The binder covered a patch of loops and short stretches of helix and strand on a bacterial CN hydrolase domain-containing protein, where exposed aromatic and aliphatic side chains lay among charged and polar ones. All structures and binding effects described here were predicted by computation, and none was measured.

Target sequence: MNYNVIIEKIDIEGQGRGVEVKVLIGQPLHEKGIEQLRNEITSNIEVDIVLFPEGYLFDEDALIEACELAKNYNVVIITSYRKDNKDRAVIIDKAGKIILERAKTFPDKTTELYEPLTIECEDSTIGYILCMEILKGLRDFKKVNKPINFIAHPIGVGMFSDEQFDEWINEAKSIAKTYSTIIFGASHADGSYRNCGVSIPIAYCIDSSGEPIFISKSDVRTRIVDLHSKKVKIFERVEL

Starting minibinder, 70 residues: MTEAERKELLEMVERIADLIDEADLDEEDREVMYMFLISYRVQIKGDDVDYETMKAMLRALRQFVKETSR

Co-folded model of the target and the binder:
């Protein structure tokens, strides 16, 4: 046997070995159902993973529908759902099973850090950071016993200022470098804080060297990223 | 900023964290206030930051907590 086995290198995170992985990054309007999620998935049957924002799944009924959608279309869904007016992290695998479910970590003066929560999915180690958990005060640099293939970052509403936008992008770059892995995130297209706040929709994908594959500011169009080639396709937002 | 100034600002951060914890706030307000506070703590611990500017920002956040508390 010729030991010049050429392993197709899709190690965007610096460690993993794999094939083409396509991630749909969506910035929907808040809704009570899952029509926007359904439309994105049914229009893009070639994607492996869908990222939707924090709190997109309005309640447990929306979560059940998302599980059925993931199963029916053989796609991983990374998002969060609301229960008792609180956001909860969730990853739904291609069988429609919830493989990650936890409360959002709320910061306090004693909360110094936690690592990106990781879960195994189809030979991939997935990191998950929920919204403001990206800030250094909620996270420490710790070793994970396996390489992380990518980190997903569902965000709620958009950034409240240009300064916050830049801060969160810089944190994402730091995390990507620290864990030698790709990180991607997205907020909703709508929403505000206290009616007078500025909400700047954000979406991004940053490679393992901390270089942006894309950064979207106020542009809420759906993007599909090939994690291997780093190519980005941009789609018009689907009307409801 | 000097190390003494840094220590002063970090102590102010701790007092504001206590204020946020004790205030009667909606969960959204509490979350947003902590988001700003942690951002400021990162800046104080990290790169060069202007002491007077950061102190003013911490004072503004403290006032925001008090005005928003029910």
């Amino acid at each position: 046997m010729n030991y010049n086995v050429i392993i197709e290198k899709i190690d965007i995170e610096g460690q993993g070995r794999g094939v083409e992985v396509k991630v749909l990054i969506g910035q929907p309007l808040h809704e009570k159902g899952i029509e926007q999620l359904r439309n994105e998935i049914t229009s893009n049957i070639e994607v492996d993973i869908v990222l939707f924002p924090e709190g997109y799944l309005f309640d447990e009924d929306a979560l059940i529908e998302a599980c059925e959608l993931a199963k029916n279309y053989n796609v991983v869904i990374i998002t969060s759902y609301r229960k008792d007016n609180k956001d909860r992290a969730v990853i739904i695998d291609k069988a429609g099973k919830i493989i990650l479910e936890r409360a959002k970590t709320f910061p306090d003066k004693t909360t110094e850090l936690y690592e990106p929560l990781t879960i195994e999915c189809e030979d991939s180690t997935i990191g998950y950071i929920l919204c403001m958990e990206i800030l250094k005060g909620l996270r420490d640099f710790k070793k994970v016993n396996k390489p992380i293939n990518f980190i997903a970052h569902p965000i709620g509403v958009g950034m409240f200022s240009d300064e916050q936008f830049d801060e969160w992008i810089n944190e994402a770059k730091s995390i990507a470098k620290t864990y030698s892995t790709i990180i991607f995130g997205a907020s909703h297209a709508d929403g505000s804080y206290r009616n007078c706040g500025v909400s700047i929709p954000i979406a991004y994908c940053i490679d393992s060297s901390g270089e942006p594959i894309f950064i979207s500011k106020s542009d809420v169009r759906t993007r599909i990223v090939d994690l291997h080639s780093k190519k980005v396709k941009i789609f018009e937002r689907v009307e409801l | 900023m000097t190390e003494a100034e840094r220590k002063e600002l970090l102590e102010m951060v701790e007092r504001i964290a206590d204020l946020i914890d004790e205030a009667d706030l909606d969960e959204e307000d509490r979350e947003v206030m902590y988001m700003f506070l942690i951002s400021y703590r990162v800046q104080i611990k990290g790169d060069d930051v202007d002491y007077e500017t950061m102190k003013a920002m911490l004072r503004a956040l403290r006032q925001f907590v008090k005005e928003t508390s029910r």

The binder's second helix made most of the starting interface. Its V32, M35 and F36 rested against target F160, and its Y34 and I38 against target P107, while the first and third helices touched the edges. Each mutant was made from the working design, the best so far, and compared with it.

The first mutant, F36K with D48T, was predicted to bind far more tightly than the start. Lysine kept phenylalanine's contact with target F160, and its long chain also reached target C196 and hydrogen-bonded to its backbone. In a binder loop, T48 bonded to target E163, which the former aspartate would have tended to repel. Either could have helped, and the whole binder also shifted. This mutant became the working design.

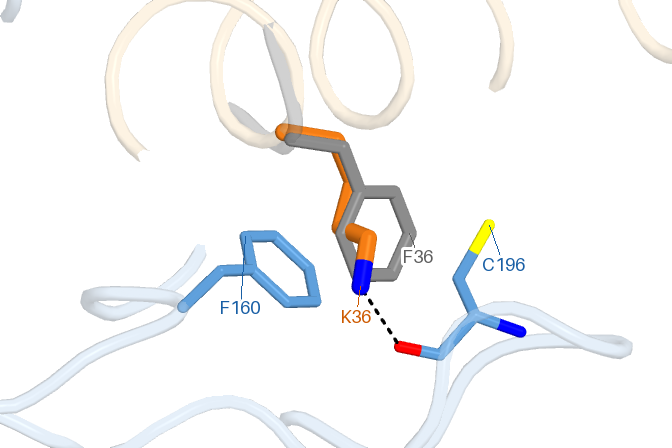
F36K beside target F160 and C196, with the old binder laid onto the new pose, the old side chain gray, the new one orange and target residues blue. Only one of the repeated predictions is pictured each time, with dashes for its possible hydrogen bonds; some don't hold up in repeat predictions, and the text doesn't count them.

With K36W and F64D, the binder was predicted to bind far more weakly. No reliable placement emerged, so the new contacts could not be read. Tryptophan lacked lysine's terminal amine, and aspartate put a charge where the third helix had leaned on target C196, both plausible costs.

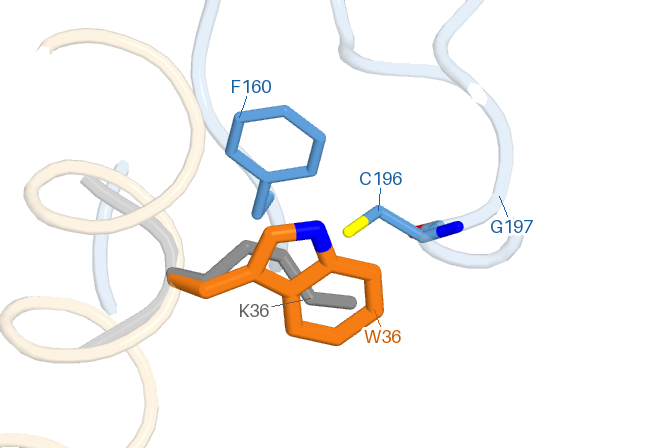
K36W laid onto the earlier pose, near target F160, C196 and G197.

R30K and E31D, both in the second helix, gave a mutant predicted to bind more weakly. K30 made no lasting contact, whereas arginine had sat near the likewise positive target K86. D31 paired with target K104 but remained close to target E54 and D87. The loss of backbone hydrogen bonds from binder L25 and E27 to target N85 may have outweighed the gains.

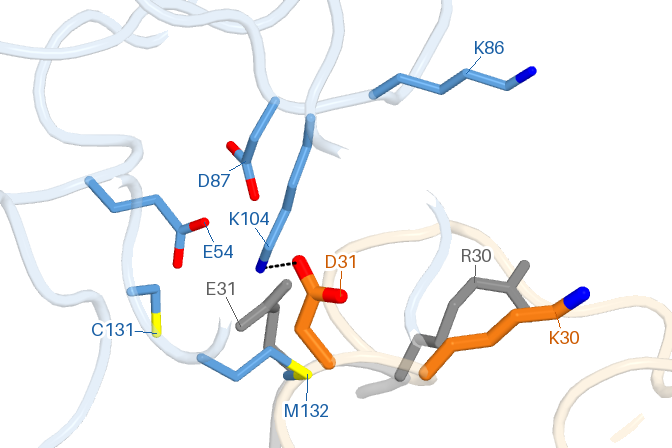
E31D and R30K among target E54, K86, D87, K104, C131 and M132.

The mutant carrying E28L and D29P was predicted to bind far more weakly. Leucine exchanged a salt bridge to target R82 for contact with target Y193, R194 and C196, while proline gave up aspartate's bonds to target Y193 and R194. Nonpolar contact apparently could not replace these polar links near the start of the second helix.

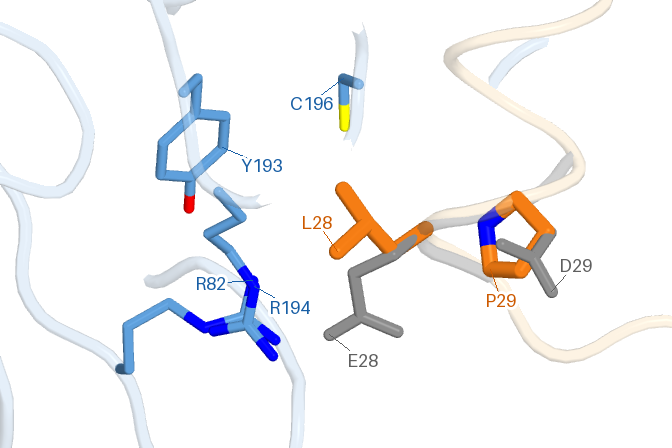
E28L and D29P near target R82, Y193, R194 and C196, with the old binder laid onto the new pose.

Next came D21L with G46K, predicted to bind more tightly. On the first helix, leucine lay against target F106 and P107, nonpolar rings that probably suited it better than they had the aspartate, which touched only F106. At the end of the second helix, lysine reached the acidic target E163, where glycine had offered nothing. Both replacements were carried forward.

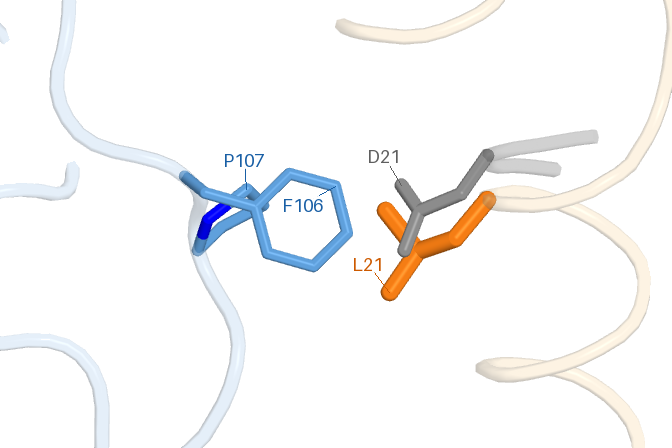
D21L beside target F106 and P107.

Combining Q43H and F64Y produced a mutant predicted to bind far more weakly. Tyrosine kept phenylalanine's contacts and added a hydrogen bond to target N195. Histidine, however, lost glutamine's contact with target S161 and its hydrogen bond to target E163, and binder K46 and T48 lost links to E163 too. Disruption of this polar cluster seemed the likelier cause.

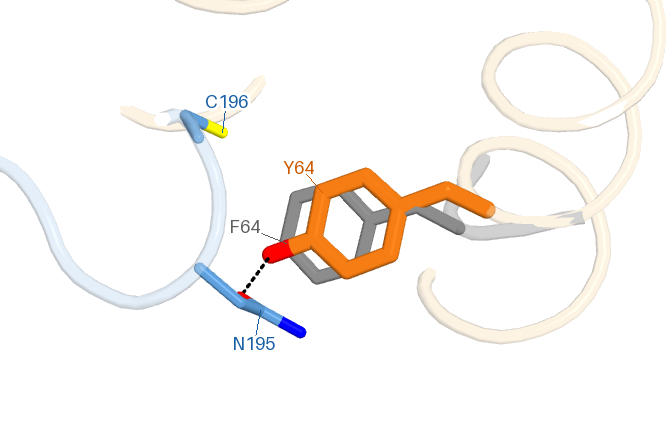
F64Y beside target N195 and C196.

The M33W and Y34M mutant was predicted to bind about as tightly as the working design. Binder position 33 only grazed the target with either side chain. M34 retained contact with target M132 but lost tyrosine's hold on target P107. New bonds from binder D26 to target N85 and R194 may have compensated. Neither replacement was kept.

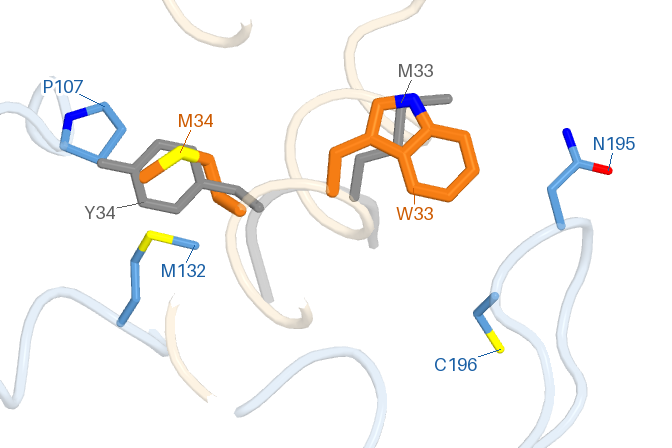
Y34M and M33W with target P107, M132, N195 and C196.

Shortened at two positions by E28D and Q43N, the binder was predicted to bind far more weakly. D28 preserved the salt bridge to target R82, but N43 scarcely reached target S161 and E163, and binder S39 lost its bond to the backbone of target F160. Glutamine's length thus appeared important, although it was never changed alone.

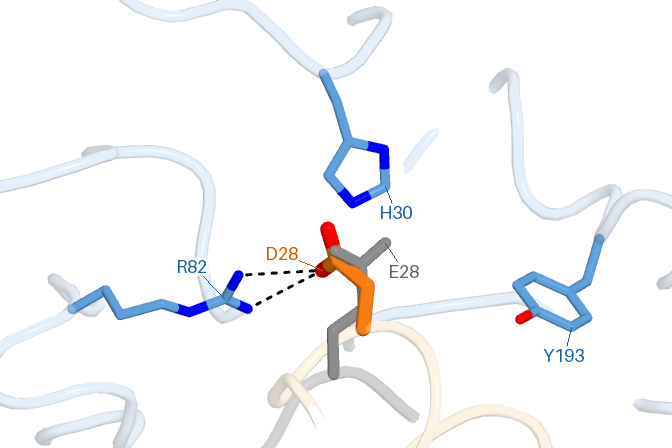
E28D near target H30, R82 and Y193.

V32Y together with K36L was predicted to bind more weakly. Tyrosine kept valine's contacts with target V157, F160 and Y193 but lost target C196, perhaps fitting the site less well. Leucine still lay against target F160 and C196, though its side chain could not supply lysine's hydrogen bond.

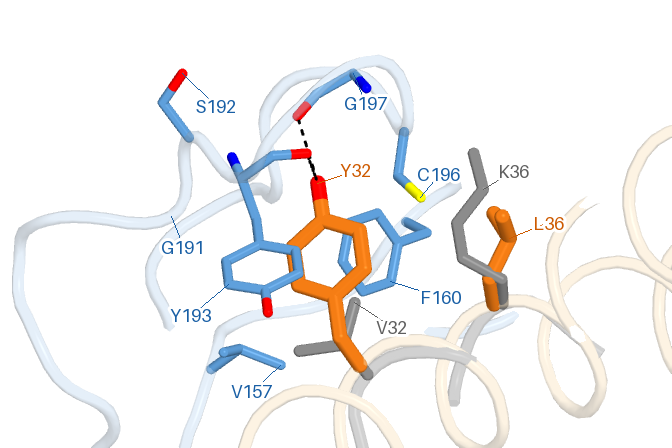
V32Y and K36L among target V157, F160, G191, S192, Y193, C196 and G197.

A mutant with E14A and K36I was predicted to bind more weakly. Alanine removed a salt bridge from the first helix to target K109. Isoleucine preserved the contacts with target F160 and C196 without the backbone hydrogen bond. Either polar loss could have contributed.

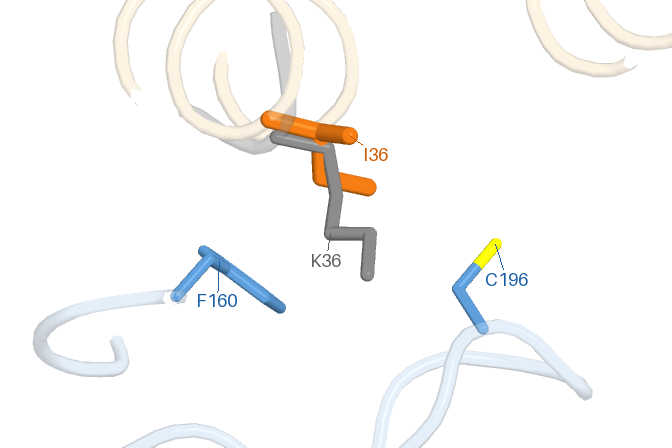
K36I beside target F160 and C196.

When K36L was paired with E27Y, predicted binding was essentially unchanged. Leucine again lacked the hydrogen bond to target C196. Tyrosine kept glutamate's contacts with target N85 and K86, extended to target R82 and bonded to target D87. Either these gains offset a loss at position 36, or leucine cost little there. The working design stayed as it was.

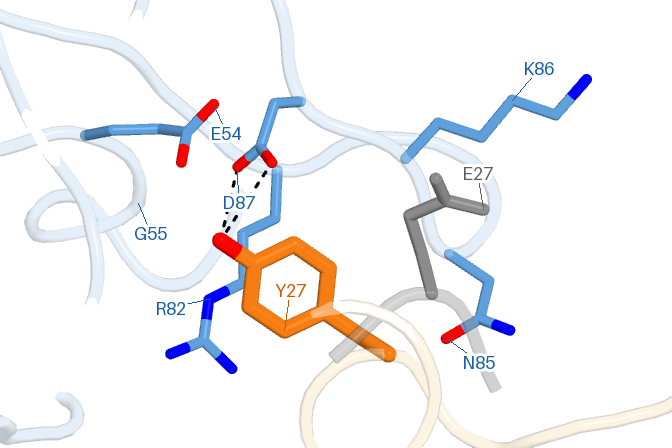
E27Y among target E54, G55, R82, N85, K86 and D87.

K36R and R41E yielded a mutant predicted to bind far more weakly. Arginine reproduced lysine's contacts, and E41 formed a salt bridge with target K109, where R41 had merely brushed target L135. These contacts did not explain the result, though losses elsewhere, including binder I38 against target L135 and binder S39's bond to target F160, suggested a less well seated helix.

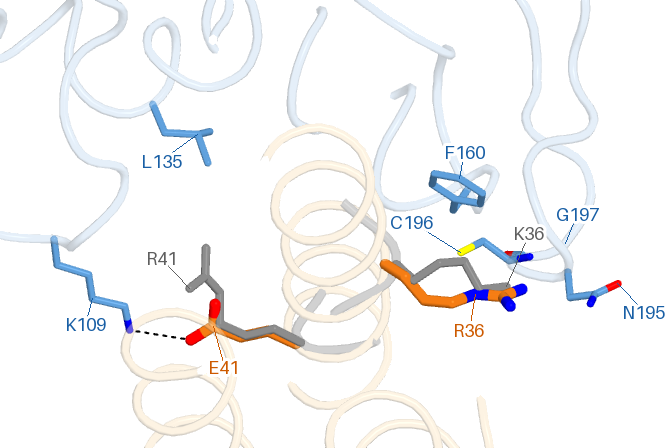
K36R and R41E with target K109, L135, F160, N195, C196 and G197.

The mutant with I38L and F64L was predicted to bind more tightly. L38 met target M132 and L135 just as isoleucine had, while L64 kept target N195 and released target C196. Binder V42 gained contact with target Q164. Leucine's different branching and greater preference for helices may have improved the fit, but the contacts gave no clear reason. Both replacements entered the working design.

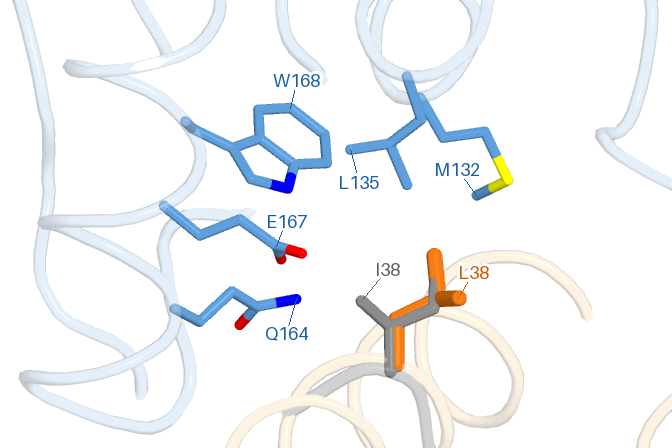
I38L among target M132, L135, Q164, E167 and W168.

With E28D and K36W, the binder was predicted to bind more weakly. Aspartate formed a salt bridge with target R82, which E28 now only skimmed. Tryptophan lay against target F160 and C196 but lacked lysine's backbone hydrogen bond, and binder L25 lost its bond to target N85. The larger ring seemingly did not repay those losses.

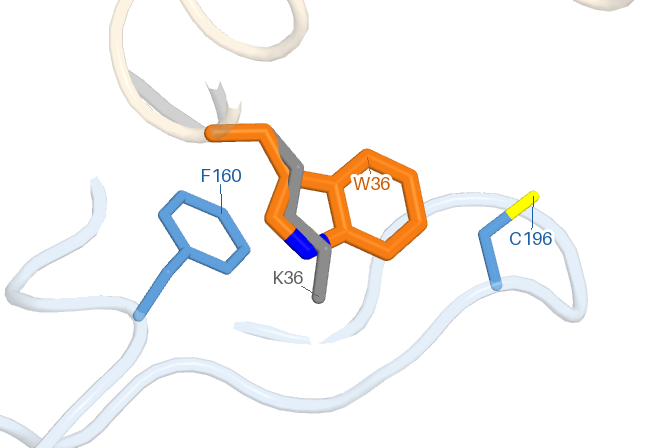
K36W beside target F160 and C196.

E27T and R30M left predicted binding about the same. Threonine kept the backbone bond to target N85 and turned a like-charge approach to target D87 into a hydrogen bond. Methionine removed the positive charge near target K86 but also arginine's contact with target F106. Gains and losses may have cancelled, and the pair was not retained.

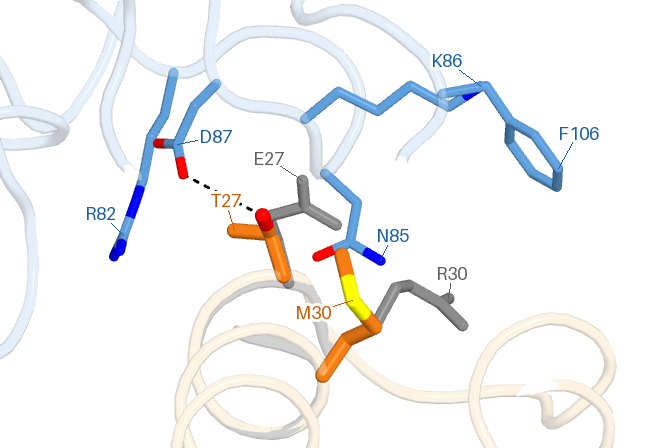
E27T and R30M near target R82, N85, K86, D87 and F106.

The E31D and V42A mutant was predicted to bind about as tightly as the working design, which therefore stood. Aspartate kept the salt bridge to target K104 and added one to target R82, yet still faced the acidic target E54 and D87. Alanine held target E163 and Q164 but lost target E167, possibly balancing that gain.

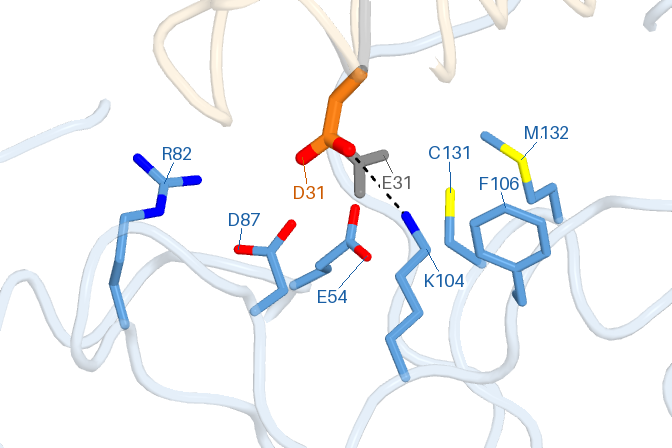
E31D among target E54, R82, D87, K104, F106, C131 and M132.

Pairing S39G with V42A made no appreciable difference to predicted binding. Glycine lost serine's contacts with target F160 and Q164 but bonded to target S161 through its backbone, and alanine again fell short of target E167. A new salt bridge from binder K45 to target E167 may have compensated. Neither replacement was carried forward.

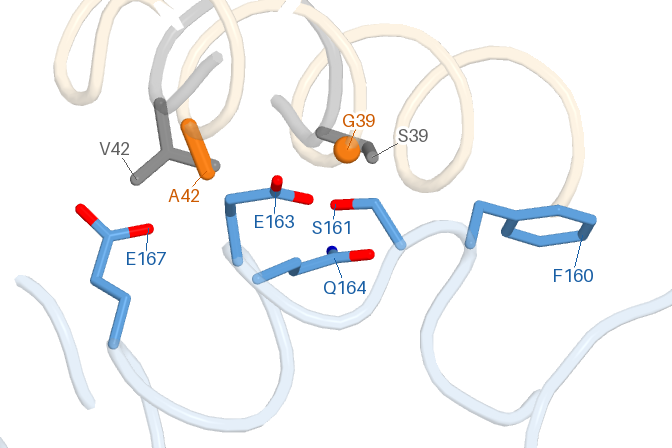
V42A and S39G with target F160, S161, E163, Q164 and E167.

L25R with S39D was predicted to bind more weakly. In the loop before the second helix, R25 lost the backbone hydrogen bond to target N85. D39 still bonded to target S161 but no longer to the backbone of target F160, plausibly because a carboxylate cannot donate a hydrogen bond as serine's hydroxyl can. It also brought negative charge toward target E163, whose bond to binder Q43 disappeared.

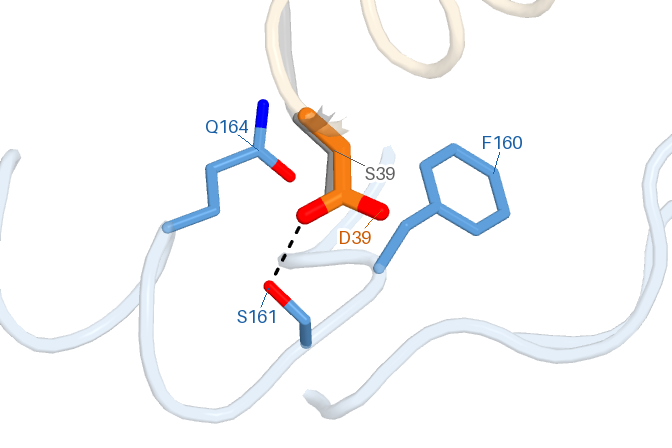
S39D beside target F160, S161 and Q164.

The best design overall carried D21L, F36K, I38L, G46K, D48T and F64L. Its interface was modelled with confidence, and it was predicted to bind far more tightly than the start.

Final sequence: MTEAERKELLEMVERIADLILEADLDEEDREVMYMKLLSYRVQIKKDTVDYETMKAMLRALRQLVKETSR

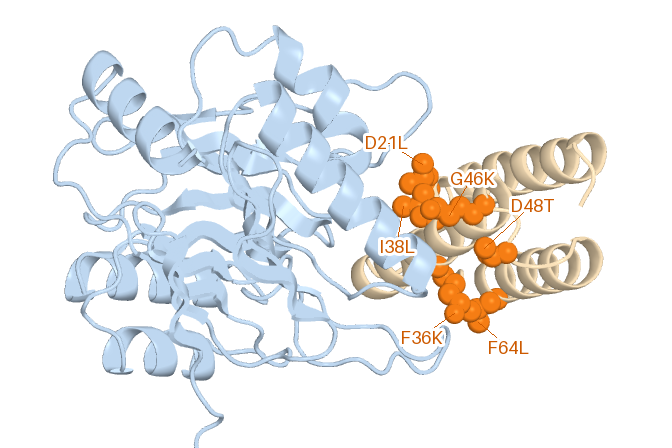
The final complex, with the target pale blue, the binder pale orange and side chains that differ from the start as orange spheres.

Because replacements came in pairs, preferences at single positions remained inferences. The predictions favored a helix with a nonpolar face: binder V32 and M35 against target F160, and binder Y34 and L38 against target M132. Leucines at binder positions 21 and 64 flanked it, meeting target F106 and N195. At binder position 36 they favored lysine, which combined a nonpolar stem with a hydrogen bond to the backbone of target C196.

Around target S161 and E163, the predictions favored hydrogen-bond donors and positive charge, supplied by binder Q43, K46 and T48, with a small uncharged residue at position 39. Binder positions 27, 33, 34 and 42 tolerated some change. The predictions weighed against histidine or asparagine at binder position 43, acids at 39, 41 or 64, bulky aromatics at 32 or 36, and removing the polar side chains at 28 and 29 together.